Antibody substitutions against the Liprin-beta-2 SAM domain

Target, the SAM domain of human Liprin-beta-2: WSNHRVMEWLRSVDLAEYAPNLRGSGVHGGLIILEPRFTGDTLAMLLNIPPQKTLLRRHLTTKFNA

Starting antibody Fv, numbered sequentially along each chain: VH: QVQLVQSGAEVKKPGASVKVSCKASGYSYTVYDMHWVRQAPGQGLEWMGRIIDIIDSRKYAPRLQDRVTMTRDTSTSTVYMELSSLRSEDTAVYYCAREVYTAYRSEDVWGQGTTVTVSS VL: DVVMTQSPLSLPVTLGQPASISCKSSQSLVSFQGKNKLNWFQQRPGQSPRRLIYKGSNRDSGVPDRFSGSGSGTDFTLKISRVEAEDVGVYYCMQDFTTPPTFGQGTRLEIK

Here is the predicted structure of the unmutated complex.
């Protein structure tokens, strides 16, 4: 259920096109809850969203922290 | 502080299109999503779609996907919803609503609603 | 689509008495972050909807503290501790866990 929930969240914020980049990464809802150092920036890196895409990064981090 | 002002009521014939505008006033630098929700007379609420402003992305309800288009004009802070191939069951009040996120609160703002009547 | 079922659909209440509205979803609304993606809206007669509660239990800005949300997963409750005349209207739950967001049928609150 954890991988499904991450994918549903990505879909809910129109980032589903980046979902394949999470395959094999081990990211799931349990990891997010248990790891306090996991941030929106961590997720952006796992999704392979480069730092140069500032608007996309701001969108992700804003929604992650909401 | 932020207000959403929608365009006026419309009367349309079946098969026509309607385009409703939603203009934001009282702006700040906040990031927002714009949603459209409609309500048929005496009925509940139906989500139609949204624009995620910062990434210029759109998602529509599957039931309406073939008939609805949402656009924006950033120079006038206006969002538009166009519904084509109108039917009598599209008679409803159409609302725009926006979600605004800051570091310390989430804010929900709704327009006044636009009545669209589809009749022969 | 996630089906949202409210009960009761009609709720007559005496002024000053508590009111309770139930909302059940056809699937869990818990996000990967452990948050309940459930909202409550109020629509007063002749007005636009207004969000009261987000994430299951958080009151929106300016919402009186007599409104509270509780529940988790699939079962949620909106409570009004002491109903006032201005509380008359229709109350909707809404899930934003998955797209499309979906609303319950509404609960009409009336003063008897």
């Amino acid at each position: 259920w954890s991988n499904h929930r991450v994918m549903e969240w990505l879909r809910s914020v129109d980032l589903a096109e980046y979902a394949p980049n999470l395959r094999g990464s081990g990211v799931h809802g349990g990891l997010i809850i248990l790891e306090p150092r996991f941030t929106g920036d961590t997720l952006a890196m796992l999704l392979n969203i480069p730092p140069q895409k500032t608007l996309l990064r701001r969108h992700l981090t804003t929604k992650f922290n909401a | 502080q932020v207000q959403l002002v929608q365009s006026g009521a419309e009367v349309k014939k079946p098969g026509a299109s309607v385009k409703v505008s939603c203009k934001a006033s009282g702006y700040s630098y906040t990031v927002y999503d714009m949603h459209w929700v409609r309500q048929a007379p005496g009925q509940g609420l139906e989500w139609m779609g949204r624009i995620i402003d910062i990434i210029d992305s759109r998602k529509y309800a599957p039931r309406l996907q073939d008939r609805v288009t949402m656009t924006r004009d950033t120079s006038t802070s206006t969002v538009y919803m166009e519904l084509s191939s109108l039917r009598s069951e599209d008679t409803a009040v159409y609302y725009c609503a926006r979600e605004v996120y800051t570091a310390y609160r989430s804010e929900d703002v709704w327009g006044q609603g636009t009545t669209v009547t589809v009749s022969s | 689509d996630v089906v949202m079922t409210q009960s009761p659909l009609s709720l007559p209440v005496t002024l000053g008495q508590p009111a309770s509205i139930s909302c059940k979803s056809s699937q869990s609304l818990v996000s990967f972050q452990g948050k309940n993606k459930l909202n409550w809206f109020q629509q007063r007669p002749g007005q636009s909807p207004r969000r009261l509660i987000y994430k299951g239990s958080n009151r929106d800005s300016g919402v009186p503290d007599r409104f509270s949300g509780s529940g988790s997963g699939t079962d949620f409750t909106l409570k009004i501790s002491r109903v006032e005349a201005e509380d008359v209207g229709v109350y909707y739950c809404m899930q934003d866990f998955t797209t499309p967001p979906t609303f319950g049928q509404g609960t009409r609150l009336e003063i008897k």

All structures and effects on binding described here come from computation rather than experiment.

What happens with VH I55Q and S57K in CDR-H2, where I55 rests against target L56 and H59, and S57 hydrogen-bonds to target D14?

Prediction: The pair is predicted to impair binding, so the starting design remains the incumbent. No reliable pose emerges. Lysine could in principle pair with aspartate, but that apparently does not compensate for replacing a small hydrogen-bond donor and a hydrophobic neighbour.

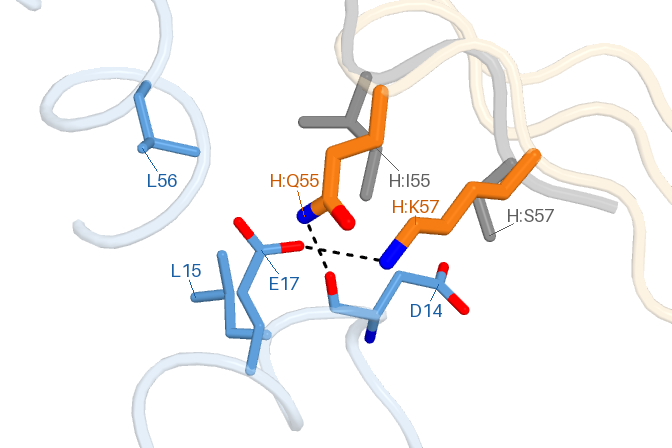
VH I55Q and S57K near target D14, L15, E17 and L56, with the old binder overlaid on the new pose (old side chains gray, new orange, target blue). These views use one predicted model apiece and draw its polar contacts as dashes; the discussion ignores those that don't recur across predictions.

How about VH R50Y, I55H and R58N? VH R50 forms a salt bridge with target D14 and a hydrogen bond to the target S12 backbone, VH I55 meets target L56 and H59, and VH R58 grazes target D14.

Prediction: Predicted affinity decreases, and the mutant's placement is uncertain. Losing positive charge beside target D14 is a plausible cause, though no substitution is isolated.

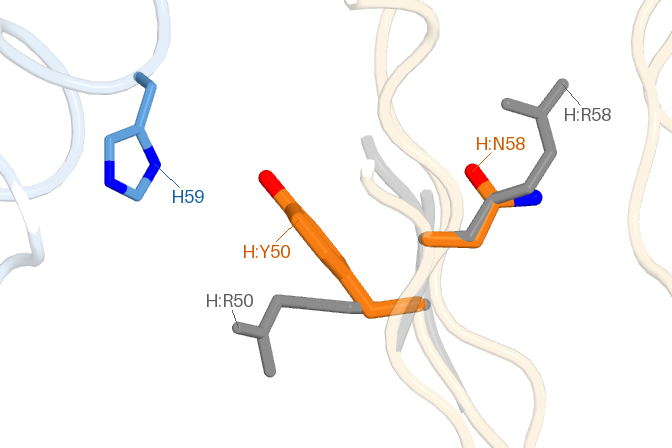
VH R50Y and R58N with target H59, the old binder overlaid on the new pose.

What does VH V31W do in CDR-H1, where valine only brushes target R58?

Prediction: Tryptophan is predicted to impair binding. Its contacts cannot be assigned, but the indole may be too bulky here.

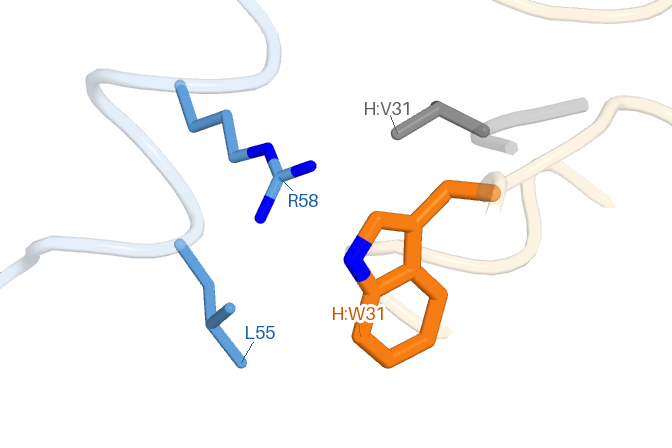
VH V31W beside target L55 and R58.

What if VH D33W accompanies VL F32Q and T98H? VH D33 forms a salt bridge with target K63, VL F32 nestles among target R5, V6, W9, G29, I32 and F64, and VL T98 hydrogen-bonds to target E8.

Prediction: Predicted affinity decreases, with no dependable structure. Giving up a charge pair and a well-surrounded aromatic ring together is probably costly.

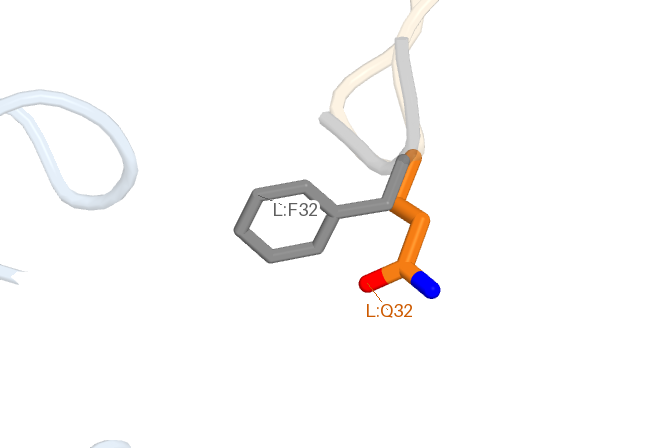
VL F32Q, the old binder overlaid on the new pose.

How do VH V31Y and I54V fare, given that V31 skims target R58 and I54 lies against target L55, R58 and H59?

Prediction: Predicted affinity is about unchanged, and the incumbent stays. VH Y31 hydrogen-bonds to target H59 and reaches T62 and K63, while VH V54 keeps target L55 and H59 but loses R58. Gains and losses, including some elsewhere, may cancel.

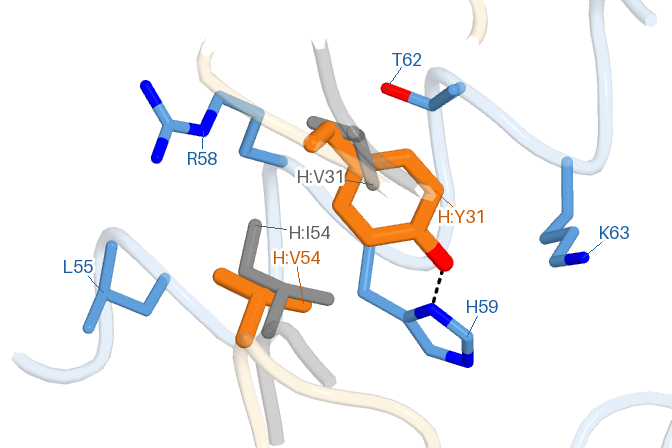
VH I54V and V31Y with target L55, R58, H59, T62 and K63.

What about VH S57I alone, replacing the serine that hydrogen-bonds to target D14?

Prediction: This mutant is predicted to impair binding and cannot be placed with confidence. Isoleucine lacks the hydroxyl, suggesting that a small polar side chain better suits the carboxylate.

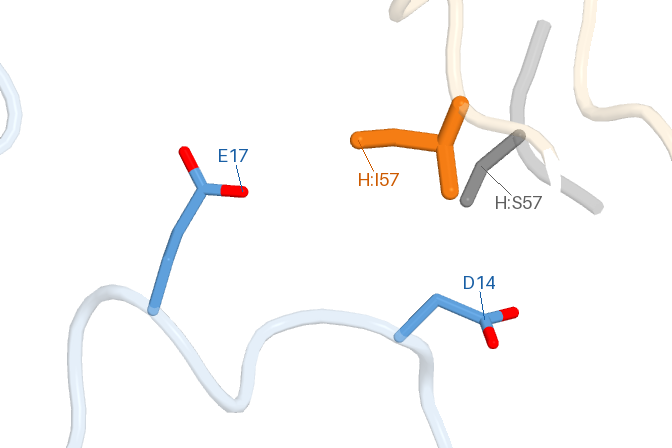
VH S57I near target D14 and E17.

What follows from VH R50T, I52Y and S57Y? All three original residues contact target D14, with VH R50 also bonding to target S12 and VH I52 touching target V13 and H59.

Prediction: Predicted affinity decreases, and the pose is unresolved. Threonine cannot supply the salt bridge, and the tyrosines may crowd the site.

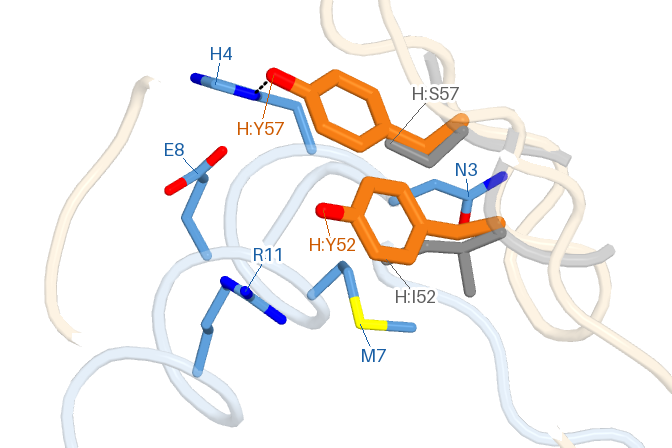
VH S57Y and I52Y with target N3, H4, M7, E8 and R11, the old binder overlaid on the new pose.

What comes of VH Y101T with VL S31Q and P101Y? VH Y101, in CDR-H3, lies against target T62, K63 and A66. VL S31 grazes target R5, and VL P101 has no lasting target contact.

Prediction: The combination is predicted to improve binding and becomes the incumbent. The new residues touch only lightly: VH T101 at target A66, VL Q31 at target W1 and W9, and VL Y101 at target S12. Elsewhere, VH K59 gains a salt bridge to target D14 and a hydrogen bond to the target R11 backbone, and VH T102 meets target T62, although VL T98 loses its bond to target E8. The benefit may come from a shift in how the antibody sits.

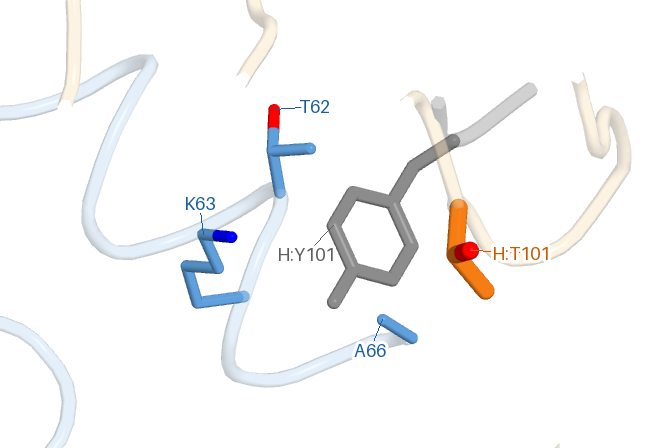
VH Y101T beside target T62, K63 and A66.

How does VL K55M play out in CDR-L2, where lysine now just reaches target A66?

Prediction: Predicted affinity holds about level, so lysine stays. Methionine settles against target A66 and VH Y29 hydrogen-bonds to target R58, but VL F32 loses target W1. The exchange seems to add little.

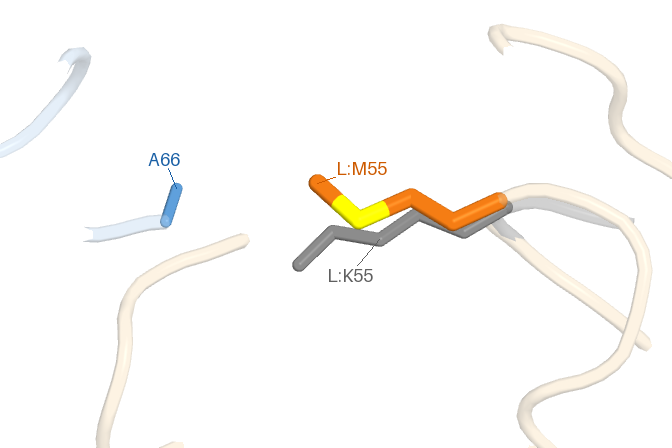
VL K55M beside target A66.

What about VH T102E with VL Q31S, when VH T102 contacts target T62 and VL Q31 brushes target W1 and W9?

Prediction: Predicted affinity decreases sharply, leaving no trustworthy pose. The added charge, the return to serine or their combination could be responsible.

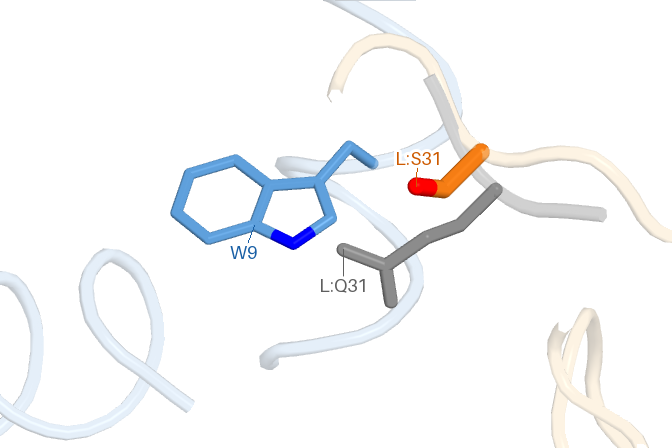
VL Q31S near target W9.

And VH I54V and T101Y with VL Q31D? VH I54 rests on target L55, R58 and H59, while VH T101 skims target A66 and VL Q31 grazes target W1 and W9.

Prediction: These are predicted to impair binding greatly, and the contacts are uncertain. Like the previous mutant, this one removes VL Q31, hinting that glutamine matters without proving it.

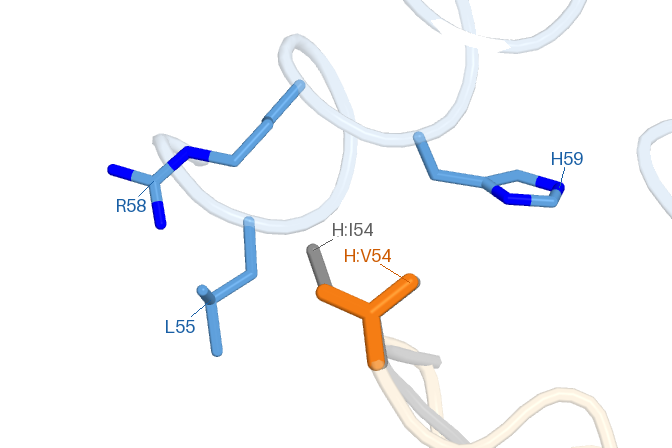
VH I54V with target L55, R58 and H59.

What does VH Y29S do, replacing a CDR-H1 tyrosine without steady target contact?

Prediction: Predicted affinity increases slightly, and the substitution is kept. Serine makes no steady contact either. VL Q31 settles against target W9, so any benefit is probably indirect.

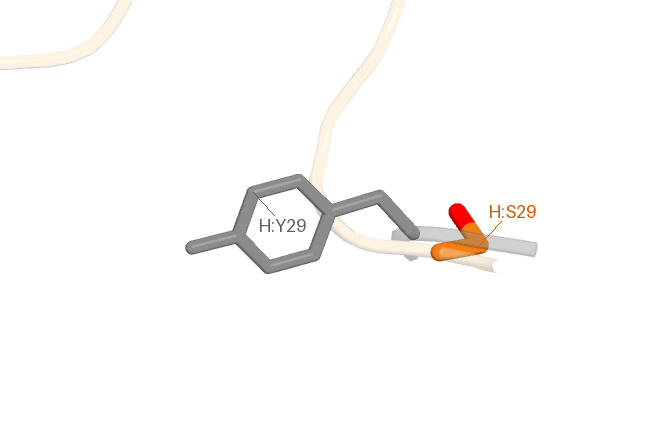
Close-up of VH Y29S.

What if VH R50N joins VL K35S and K55M? VH R50 bonds to target S12 and D14, VL K35 hydrogen-bonds to the target A66 backbone, and VL K55 brushes that same alanine.

Prediction: Predicted affinity decreases steeply, with no convincing pose. Since VL K55M alone is roughly neutral, suspicion falls on losing the polar contacts of VH R50, VL K35 or both.

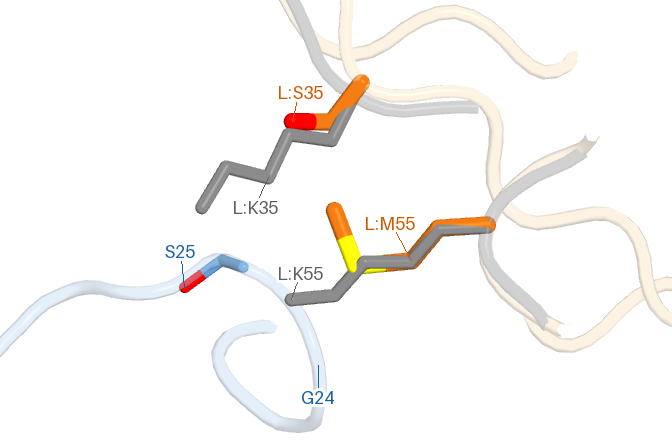
VL K55M and K35S with target G24 and S25, the old binder overlaid on the new pose.

How do VH V100S and VL D96T fare, at CDR-H3 and CDR-L3 positions lacking persistent target contact?

Prediction: Together they are predicted to improve binding, giving a new incumbent. Neither new residue engages the target steadily. VL K35 gains a hydrogen bond to the target F64 backbone while VH T102 loses its packing against target T62, perhaps because the loops settle differently.

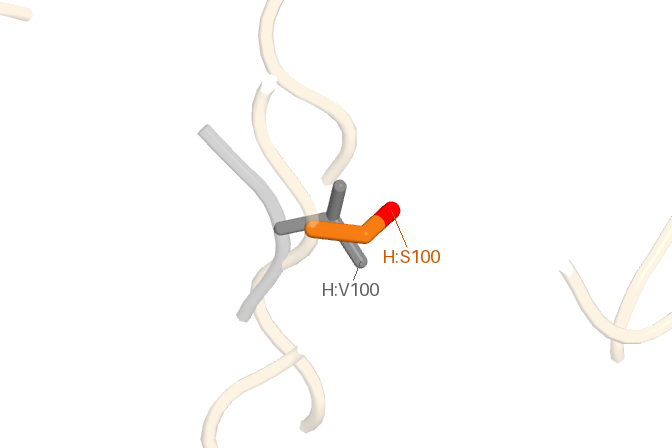
Close-up of VH V100S.

What does VH T102E do alone, now that this threonine merely grazes target A66?

Prediction: Predicted affinity scarcely moves, and threonine stays. Glutamate forms a salt bridge with target R58, whose value may be offset by the cost of shedding water. This points toward VL Q31S in the earlier pairing, although the background has since changed.

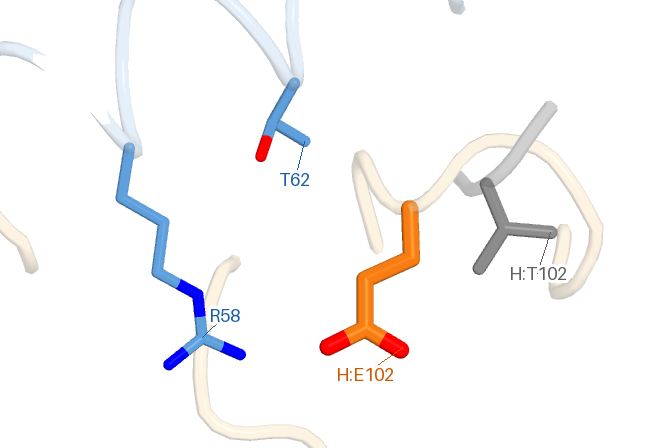
VH T102E with target R58 and T62.

What about VH D108M, at a CDR-H3 position with no stable target contact?

Prediction: Methionine is predicted to improve binding slightly and is carried forward. It makes no stable contact either, so the contacts do not explain the gain.

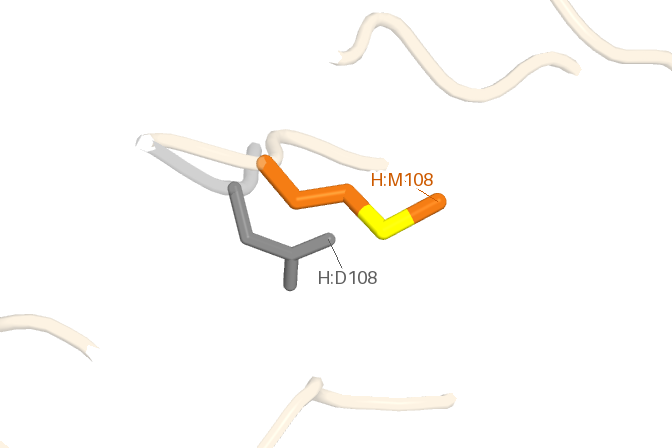
Close-up of VH D108M.

What results from VH T101I with VL Q31D and Y101T? VH T101 skims target T62 and A66, the VL Q31 backbone hydrogen-bonds to target R5, and VL Y101 brushes target S12.

Prediction: Predicted affinity decreases, so the incumbent stands. VH I101 lies against target T62 and K63, VL D31 meets target W9, and VL T98 regains target E8. However, the VH K59 bond to target R11, the VL V30 and Q31 backbone bonds to target R5, and the VH A103 contact with target N65 disappear, and these losses may outweigh the gains.

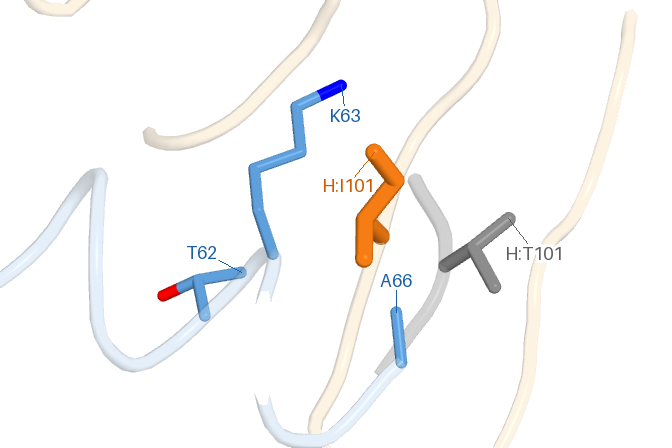
VH T101I beside target T62, K63 and A66.

Which design comes out best? It carries VH Y29S, V100S, Y101T and D108M with VL S31Q, D96T and P101Y. It is predicted to bind far better than the start, with moderate confidence in the modelled interface.

Its sequence: VH: QVQLVQSGAEVKKPGASVKVSCKASGYSSTVYDMHWVRQAPGQGLEWMGRIIDIIDSRKYAPRLQDRVTMTRDTSTSTVYMELSSLRSEDTAVYYCARESTTAYRSEMVWGQGTTVTVSS VL: DVVMTQSPLSLPVTLGQPASISCKSSQSLVQFQGKNKLNWFQQRPGQSPRRLIYKGSNRDSGVPDRFSGSGSGTDFTLKISRVEAEDVGVYYCMQTFTTPYTFGQGTRLEIK

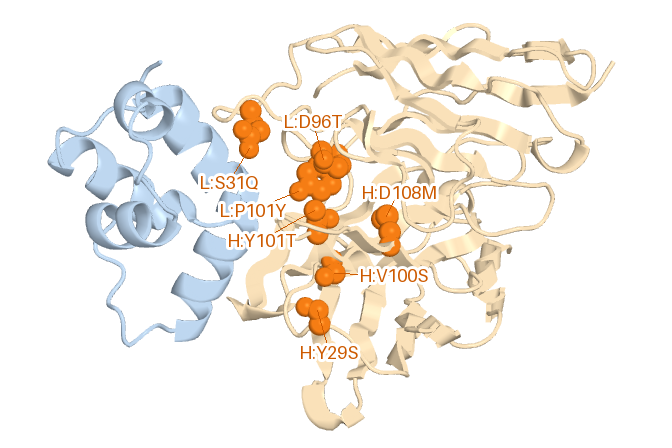
The final complex, with the target pale blue, the binder pale orange and side chains that differ from the start as orange spheres.

What does this target want from a binder? The predictions favor complementary charges and hydrogen bonds: basic VH R50 and K59 with small, polar VH S57 around target D14, and acidic VH D33 opposite target K63. They favor aliphatic VH I52, I54 and I55 around target H59 and its helix, and aromatic VL F32 in the largely hydrophobic patch of target V6, W9, I32, I33 and F64. Nearby, VL Q33 and K35 donate hydrogen bonds to the target backbone. Much of this evidence comes from combined substitutions, so individual contributions remain uncertain.

The predicted gains come from keeping that core and adjusting the surrounding loops, often at positions with little target contact, with VH T101, VL Q31 and VL Y101 best retained as a set. The predictions discourage tryptophan at VH 31, isoleucine at VH 57 and combinations that remove VH R50 or VL Q31, and they do not reward every added contact, even a salt bridge.